# Substitutions in a minibinder against CoA-binding protein

A phenylalanine stands out from a helix near the C-terminus of our target, CoA-binding protein, offering an aromatic surface bordered by charged side chains. A 74-residue minibinder lays its second helix across this ring. All structures and binding outcomes here are computed predictions, and none comes from an assay.

Target sequence: MSPDQVKQILLDTKTIAVVGMSSRADRPSNDVPKYLKEHGYQIVPINPNAQEILGEKAYPNLLAIPPELKIDTVQIFLRSEEVLPVVQDAIKIGAKAIWMQEGVRNEQAAVRAEEAGLLVVQDRCMRAAHRFFFAEPKK

Starting binder: GKVRERLVKFIREQLEKGKSPYQVAFDAQHKYERWAREEGLKDEDMFKIQAEDVEGYRFYLSKQGRLTVRPANQ

A model of the two together, with the target as the first chain:
Amino acid sequence: MSPDQVKQILLDTKTIAVVGMSSRADRPSNDVPKYLKEHGYQIVPINPNAQEILGEKAYPNLLAIPPELKIDTVQIFLRSEEVLPVVQDAIKIGAKAIWMQEGVRNEQAAVRAEEAGLLVVQDRCMRAAHRFFFAEPKK
Amino acid sequence: GKVRERLVKFIREQLEKGKSPYQVAFDAQHKYERWAREEGLKDEDMFKIQAEDVEGYRFYLSKQGRLTVRPANQ
């Protein structure tokens, strides 16, 4: 996926469902979504063992999200072998993009998402991409 | 530092392969974020790369970990 295609996903996203989100501040699955929330994205934590993360109500899975809460991008902090069922649920809820974080890559899941018309990013940090496009260079 | 050296090597190799400075900077941002985390690198580390050998571009890494590319004379 080209840099411009990745930029377009960031521009078109308002609401991010974060699968595998941690309540621990020292985890990338917490500090990356924290950065995104601070930069204007709505964060919807997905974690079966938490009621709330970063001040946002958490849901146990994607299908538990109220239908009126539209999800644009599903961000995935899971092991690669766990991705496919999440992508299937993301398709069911009408997400527009799948974003697999660093170290997360699943070609079968990517093909399934693309066949359903979703955009797919693999093995890339959303915070790093956002910094690249939307932060001003230092003088 | 180990992160800075890895990043400079990555950038040089990608430019030698003929990738555009824009694509190289985009991919280098990802590498920096990952390698910095692996090494526990603090925000105080910063490097400046003068990558003029391709198109006169300068690669700059801020204290916030943001990698940018500009024409070398900006």
């Amino acid at each position: 996926m080209s840099p411009d295609q990745v930029k377009q996903i960031l521009l078109d996203t308002k609401t991010i469902a974060v699968v595998g989100m941690s309540s621990r501040a020292d985890r990338p699955s917490n500090d990356v979504p924290k950065y995104l929330k601070e930069h204007g994205y709505q964060i919807v934590p997905i974690n079966p063992n938490a009621q709330e993360i970063l001040g946002e109500k958490a849901y146990p899975n994607l299908l538990a999200i109220p239908p009126e809460l539209k999800i644009d991008t599903v961000q995935i902090f899971l092991r690669s072998e766990e991705v496919l069922p999440v992508v299937q649920d993301a398709i069911k809820i009408g997400a527009k993009a799948i974003w697999m974080q660093e170290g997360v890559r699943n070609e079968q899941a990517a093909v399934r998402a693309e066949e359903a018309g979703l955009l797919v990013v693999q093995d890339r940090c959303m915070r790093a991409a956002h910094r690249f496009f939307f932060a001003e260079p230092k003088k | 530092g180990k992160v800075r050296e890895r990043l400079v090597k990555f950038i040089r190799e990608q430019l030698e392969k003929g990738k555009s400075p824009y694509q190289v900077a985009f991919d280098a941002q990802h590498k920096y974020e990952r390698w910095a985390r692996e090494e526990g690198l603090k925000d105080e580390d910063m490097f400046k790369i003068q990558a003029e050998d391709v198109e006169g571009y300068r690669f700059y890494l801020s204290k916030q970990g943001r990698l940018t590319v500009r024409p070398a004379n900006q």

The phenylalanine is target F132. It forms a nonpolar patch with target P3, V6, A129 and F133, while target D4, E102, R124 and R131 supply charge nearby. Each variant carries substitutions in the binder and is compared with the parent, the best design so far.

## Y22S and R37W

Binder Y22, on helix 2, rests against target P3 and F132 and hydrogen-bonds to D4. Further along, R37 forms a salt bridge with target E102, near R127. Together, Y22S and R37W are predicted to reduce affinity greatly. No reliable binding pose emerges. Losing both an aromatic ring and a charge pair is a plausible cause.

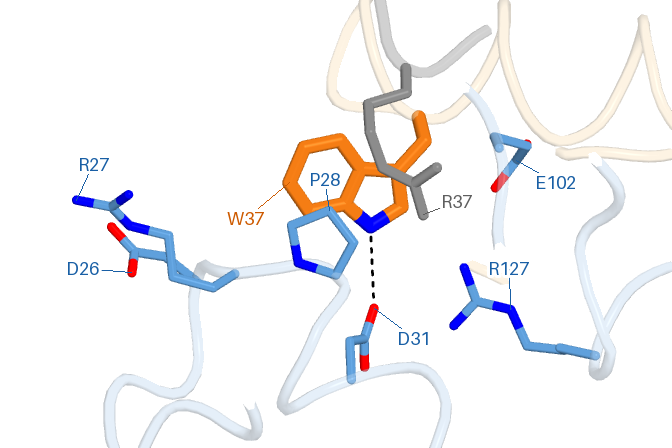
R37W near target P28, E102 and R127, with the old side chain gray, the new one orange and target residues blue. These views use one predicted model apiece and draw its polar contacts as dashes; the text goes by what most predictions agree on, which may be fewer bonds.

## Q23D and A25R

On helix 2, Q23 touches target P3, and A25 touches target F132. The prediction for Q23D with A25R is binding much weakened relative to the parent. The binder's placement is uncertain. Arginine may be too bulky for the alanine's space, and aspartate is a poor partner for proline's hydrocarbon ring.

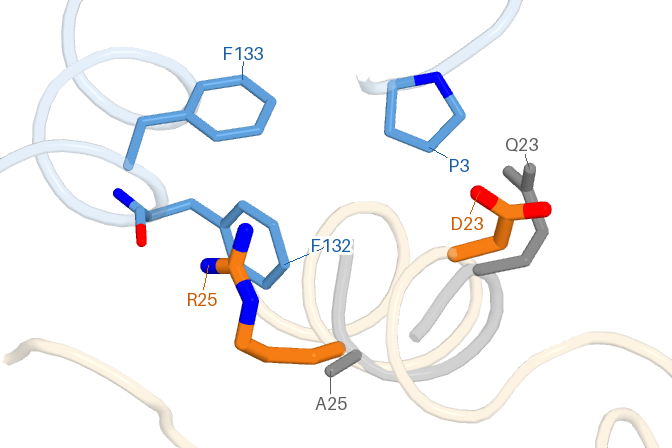
A25R and Q23D laid onto the parent's pose, beside target P3, F132 and F133.

## Y22A and R70P

Y22A removes the ring that meets target P3, D4 and F132, while R70P alters a loop residue with no lasting target contact. With both in place, predicted binding is weaker than for the parent. No dependable pose is available, but the missing tyrosine seems the likelier cause.

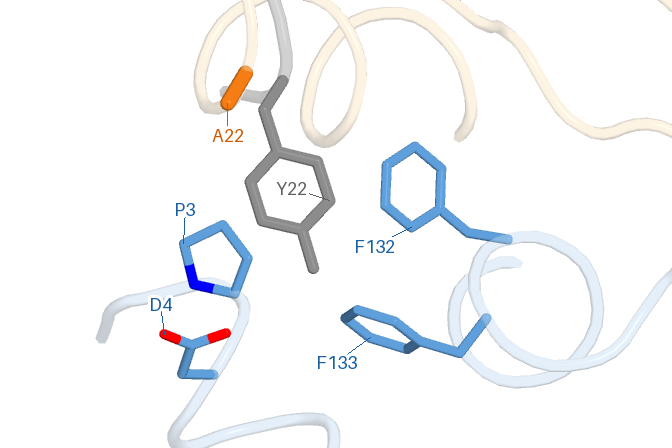
Y22A beside target P3, D4, F132 and F133.

## Q23A and F26W

Binder Q23 lies against target P3, and F26, a turn along, nestles among target P3, V6, R124, A129, F132 and F133. The binder with Q23A and F26W is expected to bind far less avidly than the parent. Its pose is unresolved. Tryptophan may overfill the site, although trimming Q23 could also contribute.

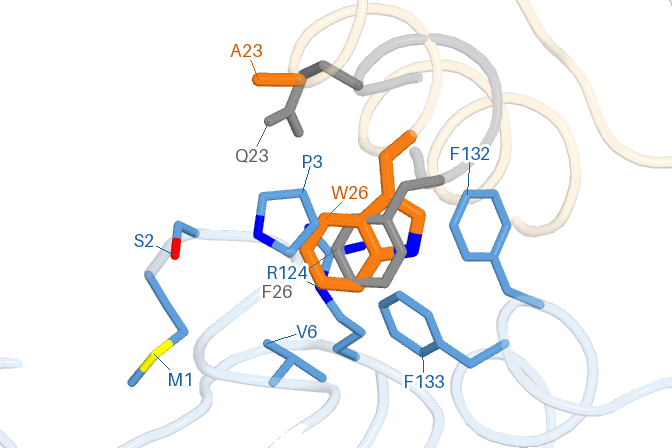
F26W and Q23A among target P3, V6, R124, F132 and F133.

## F26N and R34Y

Binder F26 occupies the nonpolar patch, whereas R34, on the same helix, only grazes target E102. Under F26N and R34Y, the interaction is predicted to be strongly disfavoured. The complex has no clear geometry. A small polar amide probably cannot replace the phenyl ring's packing.

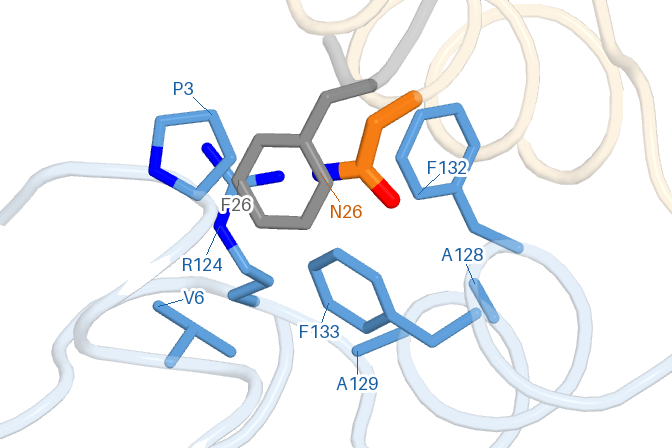
F26N laid onto the parent's pose, facing target V6, A129, F132 and F133.

## Q23D and F26Y

Q23D puts a charge where glutamine meets target P3, and F26Y adds a hydroxyl to the ring in the patch. This variant is modelled as a large affinity-reducing change. New contacts cannot be assigned reliably. Either polar group might pay a penalty for shedding water against a nonpolar surface.

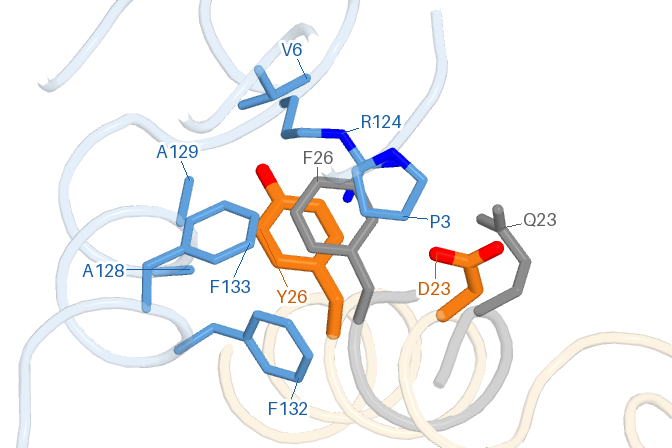
F26Y and Q23D superposed on the parent's pose, near target P3, V6, R124 and F132.

## R37N and Q64I

Binder R37 pairs with target E102 but also sits near the like-charged R127. Q64, on helix 3, has no regular partner. For R37N with Q64I, predicted binding is essentially unchanged from the parent.

Binder N37 disengages, I64 packs against target A135 and E136, and binder R66 hydrogen-bonds to the backbone of target A135. Gains may offset losses, or the salt bridge may be worth little.

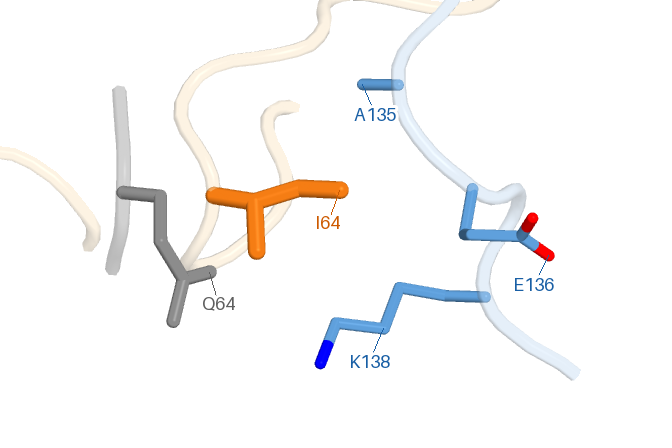
Q64I beside target A135, E136 and K138.

## Q29N and K63R

Q29, on helix 2, contacts target A128 and F132, and K63, on helix 3, brushes target K138. With Q29N and K63R in place, computed binding is about the same as for the parent.

The shorter N29 keeps only target F132, R63 makes no lasting contact, and binder Q64 reaches target P137. The glutamine's extra length at position 29 appears dispensable.

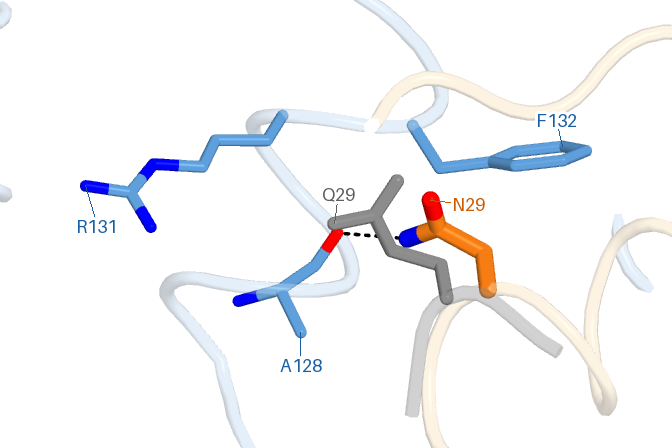
Q29N beside target A128, R131 and F132.

## F26N and D27Y

Binder F26 fills the patch around target F132, and its neighbour D27 forms a salt bridge with target R124. With F26N and D27Y, the binder is expected to bind much less avidly than the parent. It has no well-defined pose, plausibly because hydrophobic packing and an adjacent charge pair vanish together.

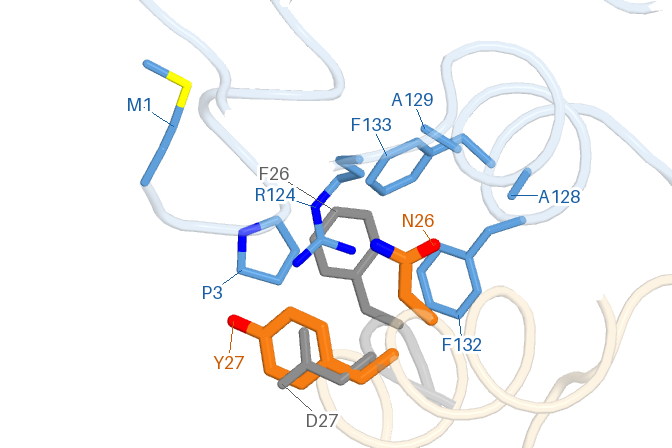
F26N and D27Y laid onto the parent's pose, near target P3, R124 and F132.

## F26Q and S62W

F26Q exchanges the ring in the nonpolar patch for a flexible amide. S62W enlarges a helix 3 residue that has no stable target contact. Under this variant, the modelled interaction is heavily disfavoured. Placement is again uncertain. Every F26 replacement has come with a second substitution, but their shared outcome suggests that phenylalanine fits especially well.

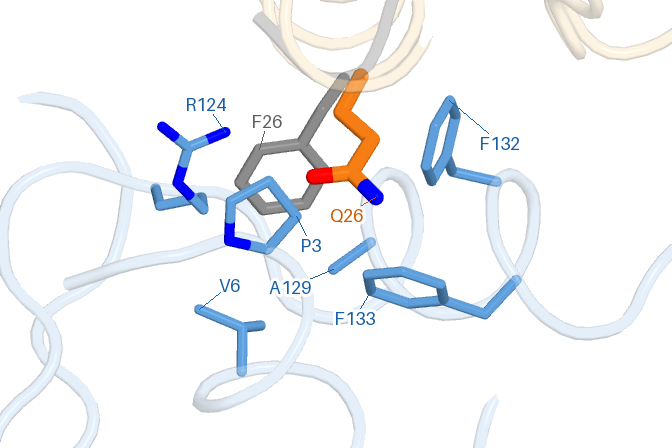
F26Q superposed on the parent's pose, among target P3, V6, A129 and F132.

## Q29N and H30Q

Binder Q29 touches target A128 and F132. Next to it, H30 lies against target E102 and R124 and hydrogen-bonds to the backbone of D123. Q29N with H30Q is predicted to enhance affinity, and this variant becomes the parent.

Binder N29 retains target F132. Q30 keeps the histidine's contacts and adds a hydrogen bond to the backbone of target C125. An amide can donate and accept hydrogen bonds at once, which suits exposed backbone. Since Q29N is neutral alongside K63R, H30Q is the likelier contributor, though it is not tested alone.

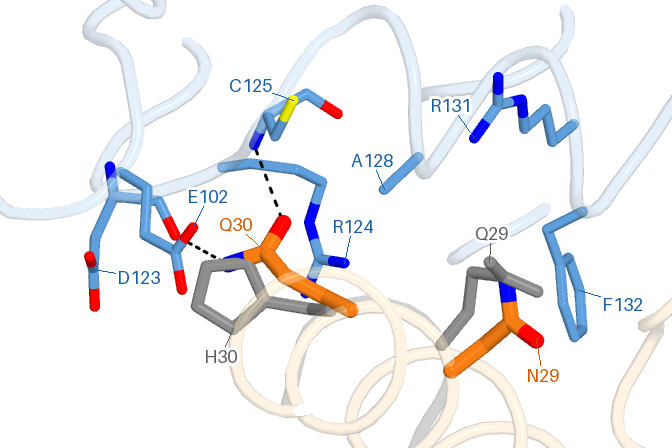
H30Q and Q29N beside target E102, D123, R124, C125 and F132.

## E33L and D43E

E33, on helix 2, touches target A128 and forms a salt bridge with R131, which binder loop residue D43 just reaches. The prediction for E33L with D43E is binding about level with the parent, so neither is kept.

L33 still meets target A128 but loses the bridge, and E43 has no steady partner. Binder R37 no longer sits close to target R131, so reduced repulsion may compensate.

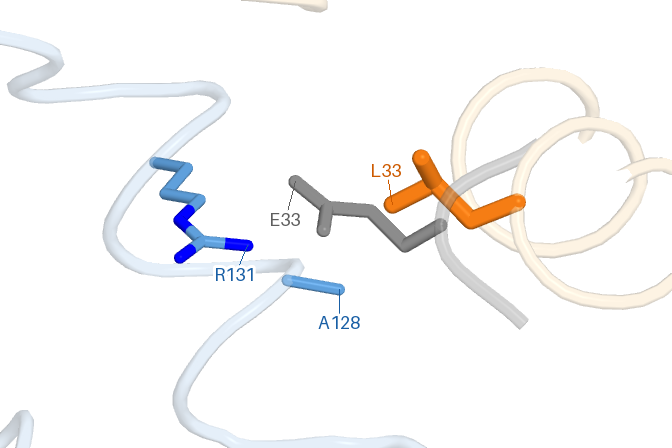
E33L beside target A128 and R131.

## Y22N and Q30N

Binder Y22 covers target P3 and F132 and bonds to D4. Q30 touches target E102 and R124 and bonds to the D123 and C125 backbone. With Y22N and Q30N in place, predicted binding is weaker than for the parent.

N22 only skims target P3. N30 keeps both backbone bonds but loses target E102, as does binder R34, while binder R37 shifts from target R131 toward P28. Shorter reach at either substituted position could explain the decline.

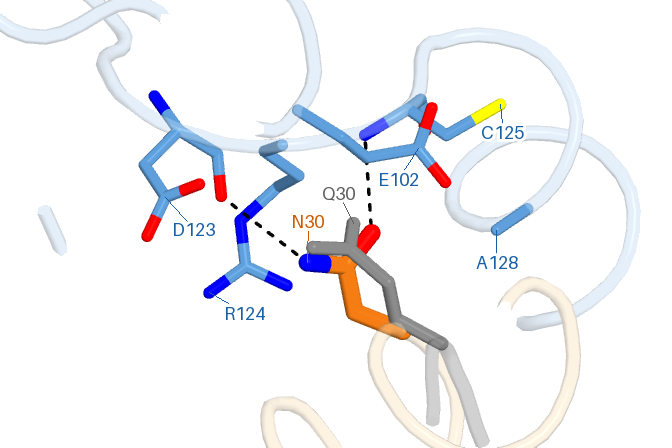
Q30N beside target E102, D123, R124 and C125.

## E52R and E55R

These substitutions reverse the charges of two helix 3 glutamates, neither in steady contact with the target. The binder with E52R and E55R is expected to bind far more avidly than the parent, and both are carried forward.

Neither arginine holds a target contact. Elsewhere, binder Y22 gains packing against target D4, binder E33 packs against target R131, and the backbone of binder D43 hydrogen-bonds to that same arginine. Direct contacts do not explain the gain, which might reflect altered overall charge or a subtle adjustment of the binder's helices.

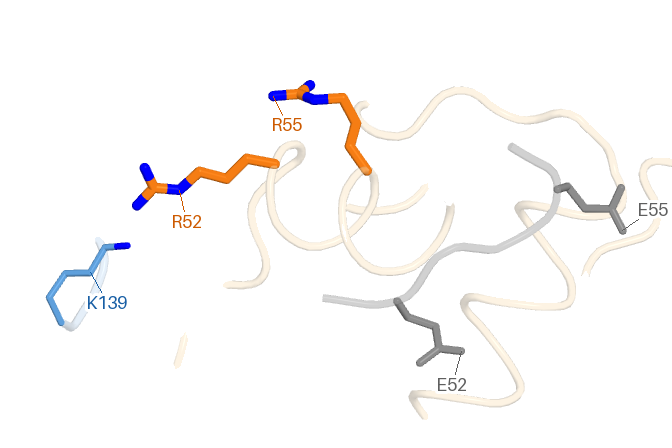
E52R and E55R with target K139, the old binder laid onto the new pose.

## I11A and Y22E

I11, on helix 1, has no regular target contact, whereas Y22 engages target P3, D4 and F132. Under I11A and Y22E, the interaction is predicted to be sharply disfavoured.

E22 scarcely reaches target P3, A11 stays out of contact, and binder Q30 loses its packing against target A128. Glutamate lacks the ring and may be repelled by target D4, while I11A could loosen the binder's fold.

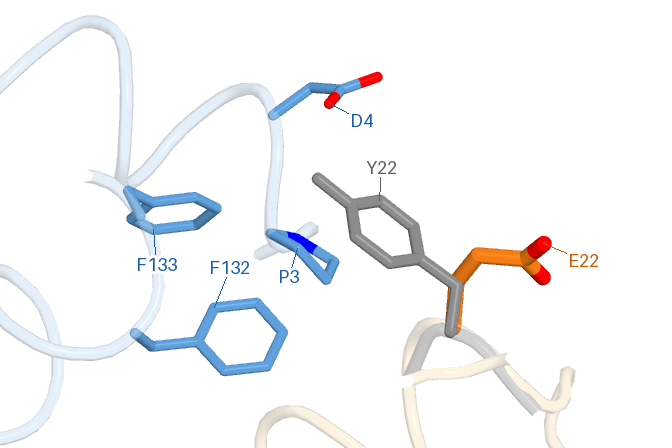
Y22E beside target P3, D4, F132 and F133.

## Q23R and R52I

Binder Q23 rests on target P3, and R52 has no steady target partner. Q23R with R52I is computed to reduce affinity greatly.

R23 keeps target P3 and bonds to the backbone of M1, but approaches the positive R124. I52 remains unengaged. Binder Y22 loses target D4, and binder A25 loses target F132. New contacts with target P137 and K138 apparently cannot make up for the disturbed centre, the lost charge at position 52, or both.

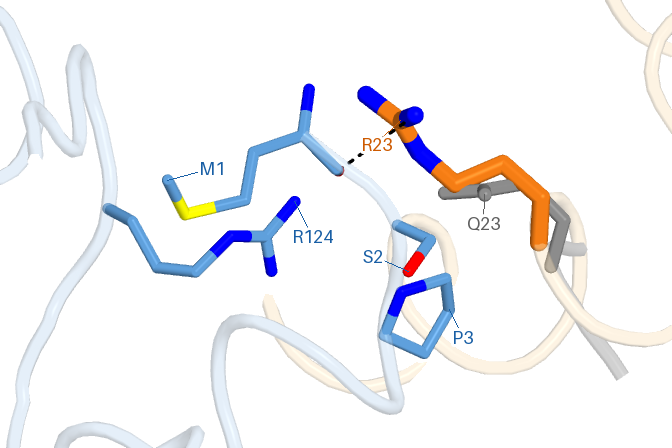
Q23R beside target M1, S2, P3 and R124.

## Q30N and R52E

Binder Q30 touches target E102, R124 and A128 and bonds to the D123 and C125 backbone, while R52 lies outside the contact surface. For Q30N with R52E, predicted binding is much weakened relative to the parent.

The pose shifts. N30 keeps its backbone bonds but loses target E102 and A128, and E52 finds no partner. Binder E33 gains a salt bridge to target R127, while binder R34 loses its bridge to target E102. The shorter amide and the charge reversal may both contribute.

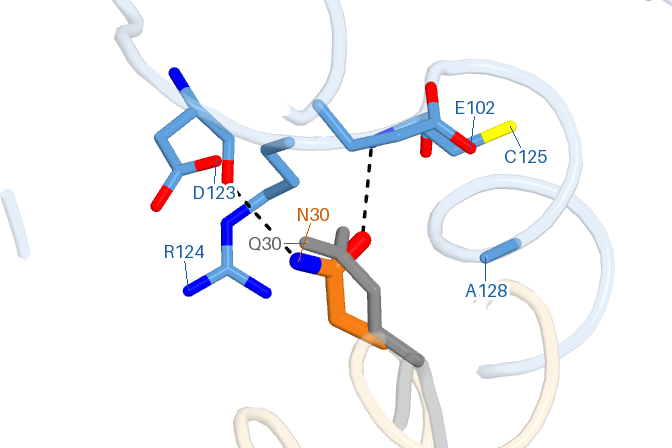
Q30N near target E102, D123, C125 and A128.

## Y22E and K48N

Binder Y22 meets target P3, D4 and F132. Loop residue K48 leans on target F132 and hydrogen-bonds to the backbone of R131, F132 and A135. With Y22E and K48N in place, modelled binding is far weaker than for the parent.

E22 only grazes target P3 and F132, N48 bonds only to the backbone of target R131, and binder Q50 loses target P137. Lysine's long, positive side chain suits the free carbonyls at a helix end, so its loss may compound that of the tyrosine.

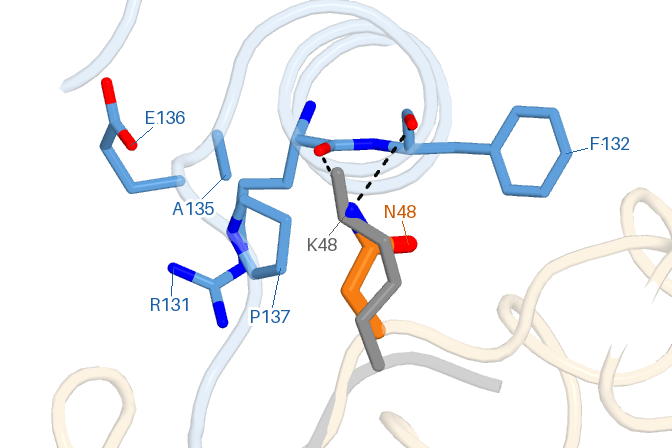
K48N beside target R131, F132, A135 and P137.

## The resulting design

The best design overall carries Q29N, H30Q, E52R and E55R. It has a confidently modelled interface and is predicted to bind far better than the starting binder.

Final sequence: GKVRERLVKFIREQLEKGKSPYQVAFDANQKYERWAREEGLKDEDMFKIQARDVRGYRFYLSKQGRLTVRPANQ

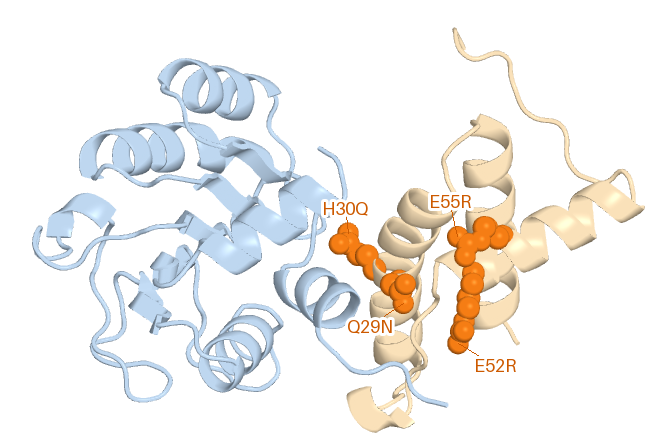
The final complex, with the target pale blue, the binder pale orange and side chains that differ from the start as orange spheres.

## What this target wants from a binder

The predictions favour an aromatic centre on binder helix 2: phenylalanine at 26 in the patch around target F132, and tyrosine at 22, covering target P3 while bonding to D4. Beside them, they favour keeping neutral Q23, small A25 and acidic D27, which pairs with target R124. At position 30, glutamine appears to combine bonds to the target backbone with enough length to reach target E102.

Beyond that helix, the favoured design keeps K48 at the end of the target helix and has arginines at 52 and 55, whose benefit seems indirect. Binder positions 29, 33 and 37 look more tolerant.

Because substitutions come in pairs, these preferences are inferences. With that caution, the predictions argue against replacing F26 even with another aromatic, putting small or acidic residues at 22, adding charge at 23 or 25, shortening Q30 or K48, and giving up R52.